# Side-chain preferences of an antibody against an archaeal AsnC family regulator

The antibody Fv described here covers a helix, the acidic loop that follows it and the neighbouring strands of an archaeal AsnC family transcriptional regulator. This surface presents aromatic rings, charged side chains and exposed backbone groups. All structures and outcomes are model-based predictions, and none has been tested experimentally.

Target sequence: MAKISAFLLIQTEVGSERNVYGRLSQIEEVDFLYELFGEWDIIAKVDVESVEALDGFISDNVRTINGVKLTSTVIISR

Starting Fv: VH: EVQLVESGGGLVKPGGSLKLSCAASGFTFSSYSMSWVRQTPEKRLEWVAMIKAKGGKKYYPDSVKGRFTISRDNAKNTLYLQMSSLRSEDTAMYYCARVDDFDTLAYWGQGTLVTVSA VL: DIQMTQSPASQSASLGESVTITCLASQTVDLELAWYQQKPGKSPQLLIYAIDNLADGVPSRFSGSGSGTKFSFKISSLQAEDFVSYYCQQGFSRPWTFGGGTKLEIK

Computed backbone of the complex, before any changes:
């Protein structure tokens, strides 16, 4: 029972969009991705074991990707 | 060099079962998602299953869901496909593939033939 | 499910000519569009990933383009070995789907 899902909104450095997208697509916790137009560049749906695991996942696996500038998290209530 | 070698194909009757294996070498197997793709006698390519690198998430199209199980043994660098309740439309060449960035199938094995016939 | 409609199903051409193959997706596939070559009796081989990136070792006469739902694959200055089959693939939405293939034949 991995039971916390969230959307991650990700803003990338200019020119890093494809690298960040490609790296995210290989991550176990990432279910799917979309490229966005506007303030945010990528949205990812992620599934993790807990809220605590979500914070660790973001800091250790997402923010460490070269070209990630900002992240914002929206936890899915169901 | 990346190598993927499938085995376990053969002739099986409808309703039967078969387990395919794919031996991987030349890369860190446990770091990559892996997939099975089949090619029908009409040359159509059909995605069959995908398993994430740690083995915790598995995905299937509706056509095989409930009948096929993808699995991996990262200690043995081996990918598996357990097939059951086989039907004639499952007849195909089954390929093992490494999933790279952008869900791209960057490396394919040579394939193993599965024939489902009465 | 995203349907990939690949055209033409077959194409004749001469050595040194250029050809273009098209894939239409029923919905956007974002960046996850790839092209594969399959020689007779062999498994498919990746040529292009992420719409327009050449895979390692692929000659520059191969190129890809497109966005959204319409994608093109072009071979410039056709060589004898290029007269084989080609497939597009979307990896954006499961189930991952392939185009129906294009067989390229020498005129």
């Amino acid at each position: 029972m991995a039971k916390i899902s969230a959307f991650l909104l990700i803003q990338t450095e200019v020119g890093s969009e494809r690298n960040v997208y490609g790296r995210l697509s290989q991550i176990e916790e990432v279910d799917f991705l979309y490229e966005l137009f506007g303030e945010w560049d990528i949205i990812a749906k992620v599934d993790v074991e807990s809220v605590e695991a979500l914070d660790g996942f973001i800091s250790d696996n997402v923010r460490t990707i070269n070209g990630v500038k900002l992240t914002s998290t929206v936890i899915i209530s169901r | 060099e990346v190598q993927l070698v499938e085995s376990g194909g053969g002739l099986v009757k409808p309703g039967g079962s078969l387990k395919l294996s794919c031996a991987a070498s030349g890369f860190t197997f446990s770091s990559y998602s892996m997939s099975w793709v089949r090619q029908t006698p009409e040359k159509r390519l059909e995605w069959v299953a995908m398993i994430k690198a740690k083995g915790g998430k598995k995905y299937y199209p509706d056509s095989v869901k409930g009948r096929f199980t993808i699995s991996r043994d990262n200690a043995k660098n081996t990918l598996y496909l357990q097939m059951s309740s086989l039907r004639s439309e499952d007849t195909a060449m089954y390929y093992c593939a490494r999933v790279d960035d952008f869900d791209t199938l960057a490396y394919w094995g040579q394939g193993t033939l599965v024939t489902v016939s009465a | 499910d995203i349907q990939m409609t690949q055209s033409p199903a077959s194409q004749s051409a001469s050595l040194g000519e250029s050809v273009t193959i098209t894939c239409l997706a029923s919905q956007t596939v974002d960046l996850e569009l790839a092209w594969y070559q399959q020689k007779p009796g062999k498994s498919p081989q990746l040529l292009i990933y992420a719409i327009d990136n050449l895979a390692d070792g692929v000659p520059s006469r191969f190129s890809g383009s497109g966005s959204g739902t319409k994608f093109s694959f072009k071979i410039s200055s056709l060589q004898a070995e290029d007269f084989v089959s080609y497939y597009c693939q979307q990896g954006f939405s499961r189930p991952w789907t392939f185009g129906g293939g294009t067989k390229l034949e020498i005129k």

Antibody residues are labelled HC (heavy chain) or LC (light chain) and numbered sequentially along each chain; unlabelled residues belong to the target. In the starting design, CDR-H2 meets the loop around Glu28, CDR-H3 lies against the helix near Gly22, and the light chain reaches Arg18, Tyr21 and the strand from Asp31 to Glu35. Each mutant is made from and compared with the parent, meaning the best design so far.

## The light chain at Arg18 and Glu35

LC D52E is predicted to be neutral and is not kept. The original aspartate in CDR-L2 forms a salt bridge with Arg18 on the target helix. Glutamate preserves that bridge and also rests against the arginine, which suggests that either side-chain length can deliver the negative charge.

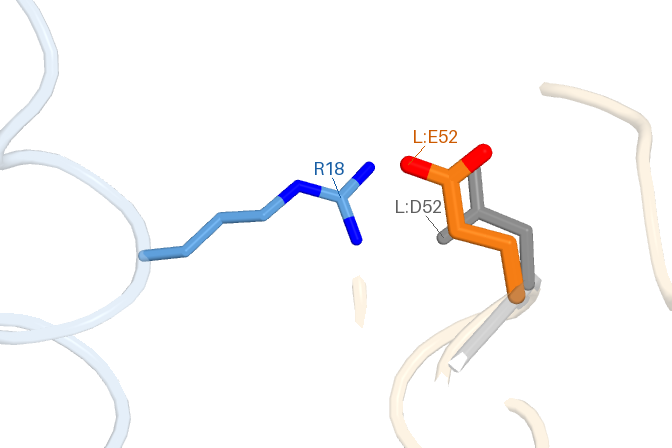
LC D52E beside target Arg18, with the old side chain in gray, the new one in orange and the target in blue. Only one of the repeated predictions is pictured each time, with dashes for its possible hydrogen bonds; a bond that most other predictions lack is treated as absent in the text.

The LC D30E mutant performs about as well as the parent in silico, so the aspartate stays. This CDR-L1 residue hydrogen-bonds to Tyr21 and to the backbone of Glu35, and lies against Glu35 despite their like charges. Glutamate retains the backbone bond, gives up the bond to Tyr21 and shifts its packing to Tyr34, leaving the charge mismatch unresolved.

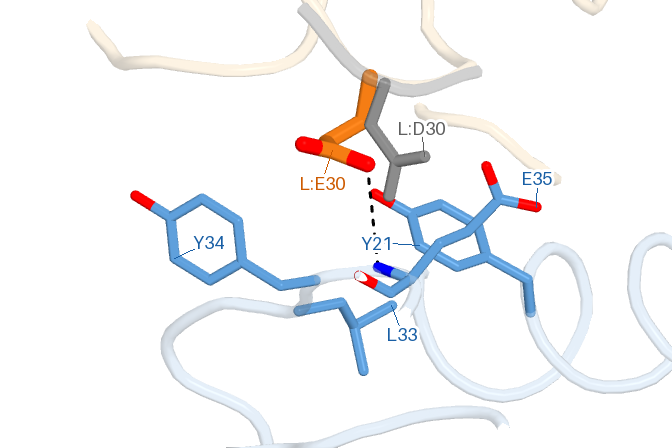
LC D30E with target Tyr21, Leu33, Tyr34 and Glu35.

## The heavy chain at Asp31 and the helix

For HC Y59N, the predicted effect is negative, and the parent is retained. The CDR-H2 tyrosine hydrogen-bonds to Asp31, and the much shorter asparagine probably cannot fill the same space or reach as far. The mutant cannot be placed reliably on the target, so its contacts are unknown.

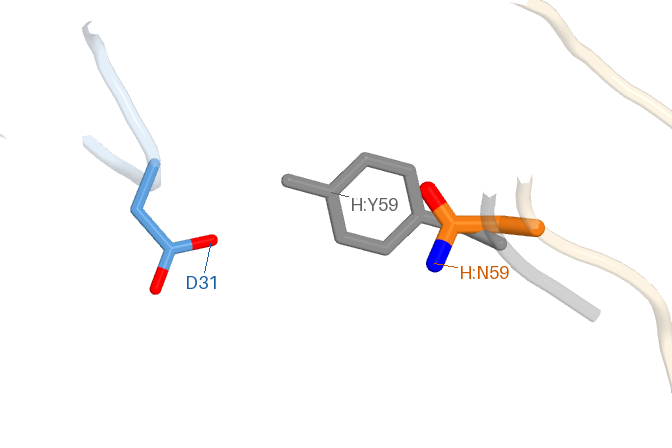
HC Y59N with target Asp31.

HC D101Y leaves the prediction essentially unchanged and is set aside. In CDR-H3, the aspartate sits against Gly22, whereas tyrosine extends to Arg23 as well. Other contacts rearrange: HC Ser33 gains a backbone hydrogen bond to Gln26, for example, while HC Phe102 loses its hold on Gly22 and Ser25. The gains and losses may cancel.

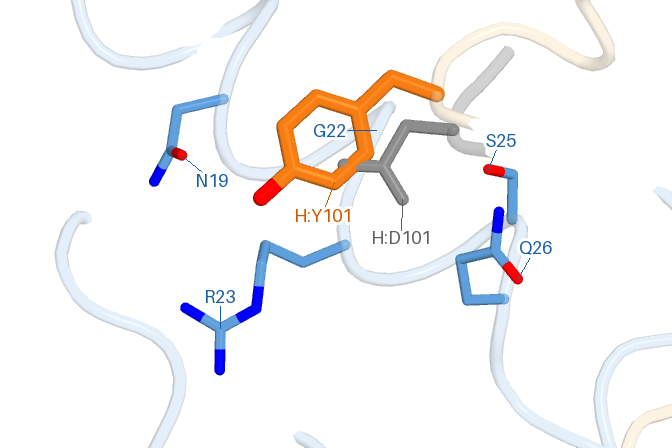
HC D101Y near target Gly22, Arg23, Ser25 and Gln26.

HC D101E outperforms the parent in silico and becomes the new parent. With an extra methylene group, the side chain keeps its charge and spreads from Gly22 to Arg23 and Gln26. Some contacts disappear elsewhere, including that of HC Phe102 with Arg18. Since tyrosine also reaches Arg23 without benefit, the advantage may lie in a flexible acid that follows the helix to Gln26.

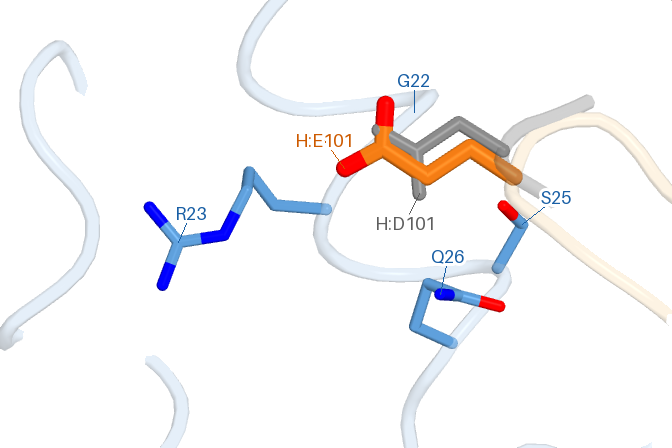
HC D101E near target Gly22, Arg23, Ser25 and Gln26.

## The strand bearing Asp31 and Tyr34

LC R94L is predicted to be deleterious and is discarded. The CDR-L3 arginine forms a salt bridge with Asp31, whereas the shorter, uncharged leucine finds no lasting contact. The hydrogen bond from HC Tyr59 to Asp31 also disappears, so the likely cost is a carboxylate deprived of its polar partners.

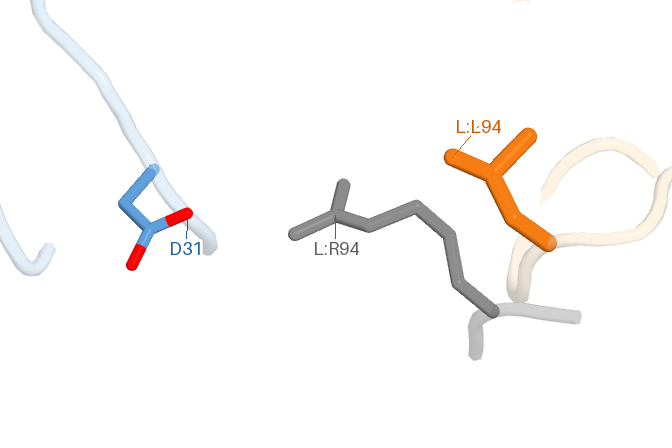
LC R94L with target Asp31.

The HC Y59H mutant underperforms in silico, and tyrosine remains. Histidine only grazes Asp31, to which tyrosine donates a hydrogen bond. Histidine and asparagine can both form hydrogen bonds, so polarity alone seems insufficient here; the length or bulk of tyrosine probably matters.

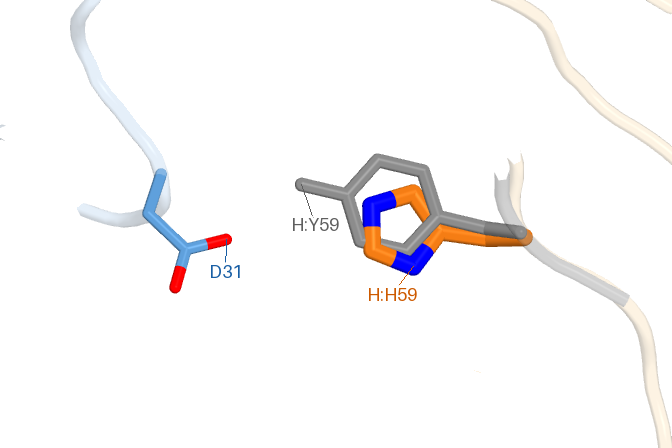
HC Y59H with target Asp31.

The predicted effect of LC F92H is positive, and the mutation is carried forward. Both rings lie against Tyr34 from CDR-L3. A smaller, more polar ring may suit this site, but the contacts do not explain the gain. The mutant even loses the bond from HC Tyr59 to Asp31, suggesting that this bond is not the whole of that tyrosine's contribution.

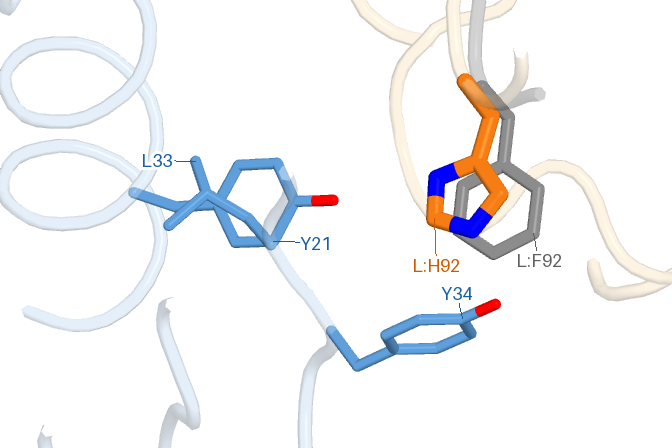
LC F92H with target Tyr21, Leu33 and Tyr34.

## The acidic loop and its surroundings

The combination HC A53L + HC K54R + HC K58I + LC E32M is predicted to be beneficial and becomes the parent. In CDR-H2, HC Leu53 keeps alanine's backbone hydrogen bond to Glu28 and adds packing against that residue. HC Arg54 retains lysine's contacts with Glu28 and forms a salt bridge with Glu29, present in the starting design but absent from the parent. HC position 58 makes no persistent contact as either lysine or isoleucine.

In CDR-L1, LC Met32 stays against Tyr21 without glutamate's hydrogen bond, placing an uncharged side chain beside the ring. HC Lys52, HC Gly56 and HC Lys57 also gain backbone-mediated bonds to the target loop. A closer fit around that loop is a plausible explanation, although no single mutation can be credited.

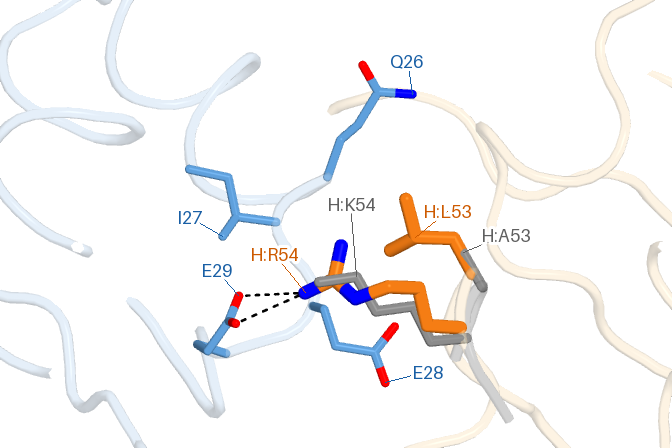
HC A53L + HC K54R with target Gln26, Ile27, Glu28 and Glu29.

The combination HC G56L + HC K57T + HC D103N + LC M32R is predicted to be strongly deleterious and is dropped. In the parent, the backbones of HC Gly56 and HC Lys57 bond to Glu28, and the lysine pairs with Asp47. HC Asp103 brushes Ser25, while LC Met32 rests on Tyr21. The mutant yields no dependable binding geometry. Crowding at the glycine, loss of the salt bridge or a new charge beside Tyr21 could each contribute, but their effects cannot be separated.

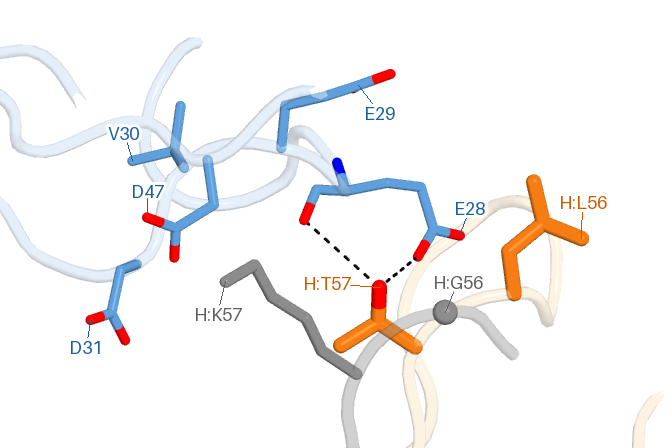
HC G56L + HC K57T near target Glu28, Glu29 and Asp47.

HC S31D has a neutral predicted effect and is not adopted. Neither serine nor aspartate at this CDR-H1 position engages the target consistently, so the added charge presumably has no partner within reach.

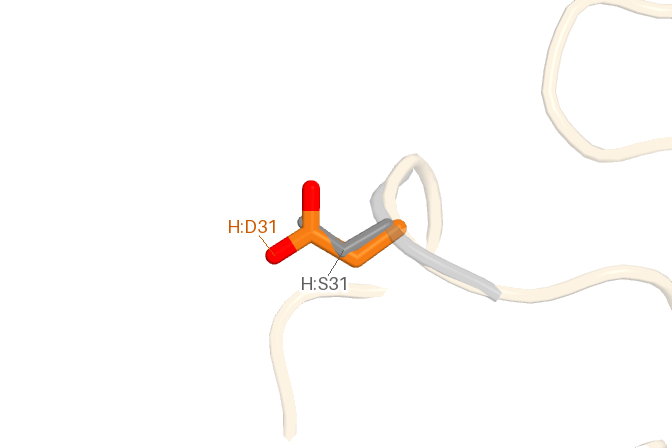
HC S31D, with no target residue close enough to be drawn.

HC K52L underperforms by a wide margin in silico, and lysine is retained. This CDR-H2 lysine lies along Glu28 and hydrogen-bonds to the backbone of Ile27 and Val30. Its ammonium group suits exposed carbonyl oxygens, to which a leucine side chain can donate nothing. That loss is the likely cause, though the mutant's placement is too uncertain to assign contacts.

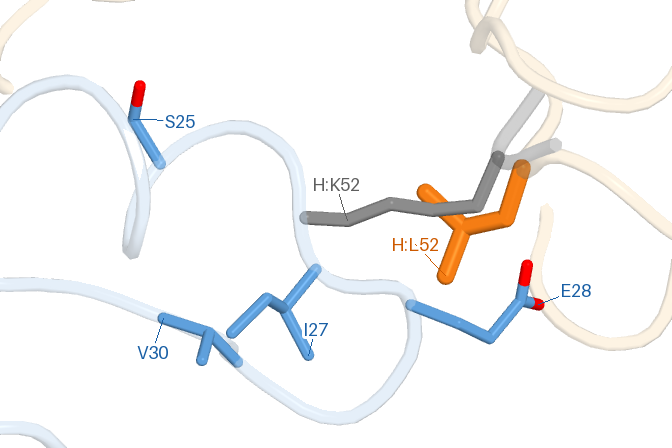
HC K52L, superimposed on the parent's pose, with target Ser25, Ile27, Glu28 and Val30.

## The helix from Arg18 to Gln26

With HC D100N, the prediction is about the same and the parent stands. Aspartate and asparagine have similar shapes, and both merely skim Gln26. The charge at this CDR-H3 position appears to matter little.

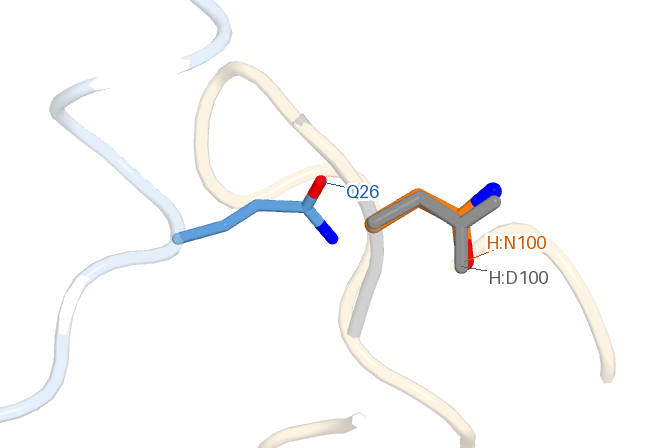
HC D100N with target Gln26.

HC F102L has a negative predicted effect and is not kept. The CDR-H3 phenylalanine lies across Arg18, Tyr21 and Gly22, where glycine's lack of a side chain leaves room for a ring. Leucine preserves the backbone bond to Ser25 and the packing on Tyr21 and Gly22, but no longer reaches Arg18. LC Asp30 also separates from Tyr21, and HC Glu101 from Arg23. The broad ring may therefore support neighbouring contacts as well as its own.

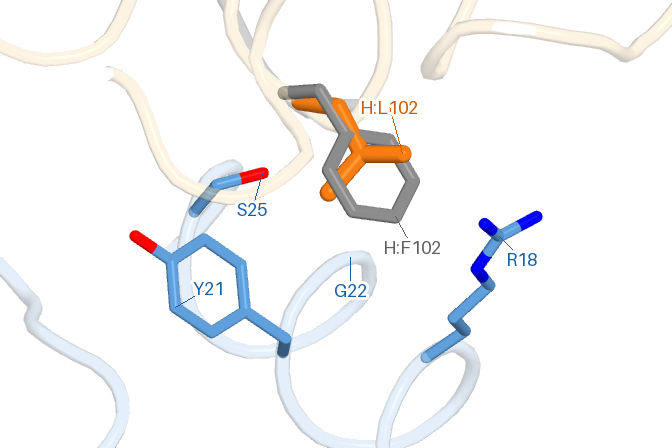
HC F102L with target Arg18, Tyr21, Gly22 and Ser25.

The mutant HC Y32F + LC A50V + LC N53D + LC R94T greatly underperforms in silico and is rejected. HC position 32 remains in marginal contact with Gln26. LC Val50 keeps a backbone bond to Arg18 and adds packing, while LC Asp53 replaces a hydrogen bond to Arg18 with a salt bridge. LC Thr94, however, loses arginine's salt bridge to Asp31 and its bond to that residue's backbone. This loss is a reasonable suspect given LC R94L, but the other mutations may share responsibility for the large decline.

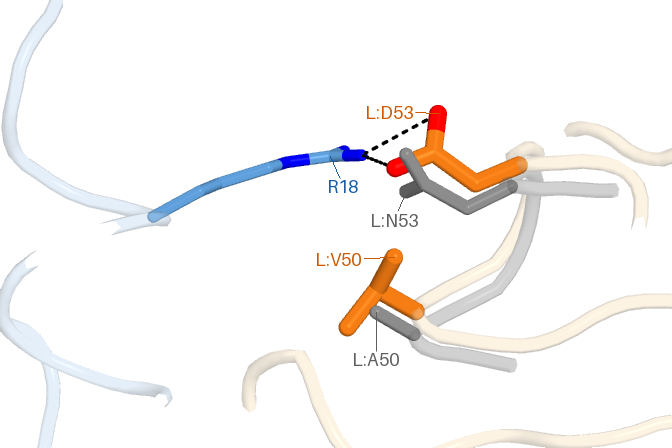
LC A50V + LC N53D with target Arg18.

## The interface as a whole

The best design carries HC A53L + HC K54R + HC K58I + HC D101E + LC E32M + LC F92H. It far outperforms the starting Fv in silico, and its interface is modelled with confidence.

Final Fv: VH: EVQLVESGGGLVKPGGSLKLSCAASGFTFSSYSMSWVRQTPEKRLEWVAMIKLRGGKIYYPDSVKGRFTISRDNAKNTLYLQMSSLRSEDTAMYYCARVDEFDTLAYWGQGTLVTVSA VL: DIQMTQSPASQSASLGESVTITCLASQTVDLMLAWYQQKPGKSPQLLIYAIDNLADGVPSRFSGSGSGTKFSFKISSLQAEDFVSYYCQQGHSRPWTFGGGTKLEIK

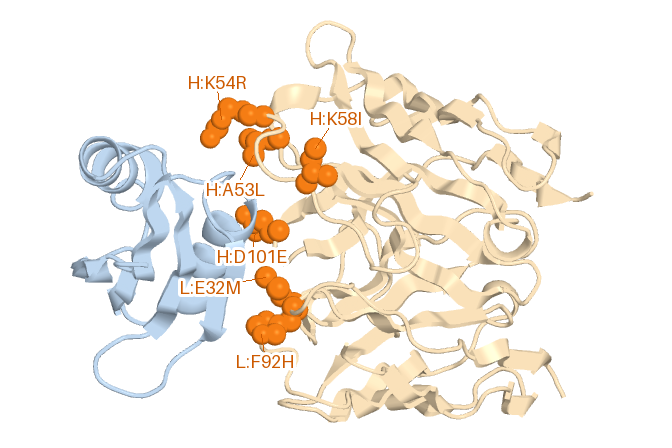
The final complex, with the target in pale blue, the antibody in pale orange and side chains that differ from the start as orange spheres.

Opposite the acidic loop and strands, the predictions favor long, positively charged hydrogen-bond donors: HC Lys52 at the backbone of Ile27 and Val30, and LC Arg94 at Asp31, accompanied by the aromatic HC Tyr59. HC Leu53, HC Arg54, HC Gly56 and HC Lys57 complete the fit around Glu28, Glu29 and Asp47, although they are assessed only in combinations.

Along the helix, the predictions favor a broad ring at HC position 102 and glutamate at HC position 101. Histidine at LC position 92 is preferred to phenylalanine against Tyr34, and LC Met32 is compatible with Tyr21. Either acid serves at LC position 52, opposite Arg18.

The changes to avoid, by these predictions, are replacing HC Lys52 or LC Arg94 with shorter, uncharged side chains and shrinking HC Tyr59 or HC Phe102. Extra contacts at Arg18 should not be expected to compensate for leaving Asp31 without its charged partner.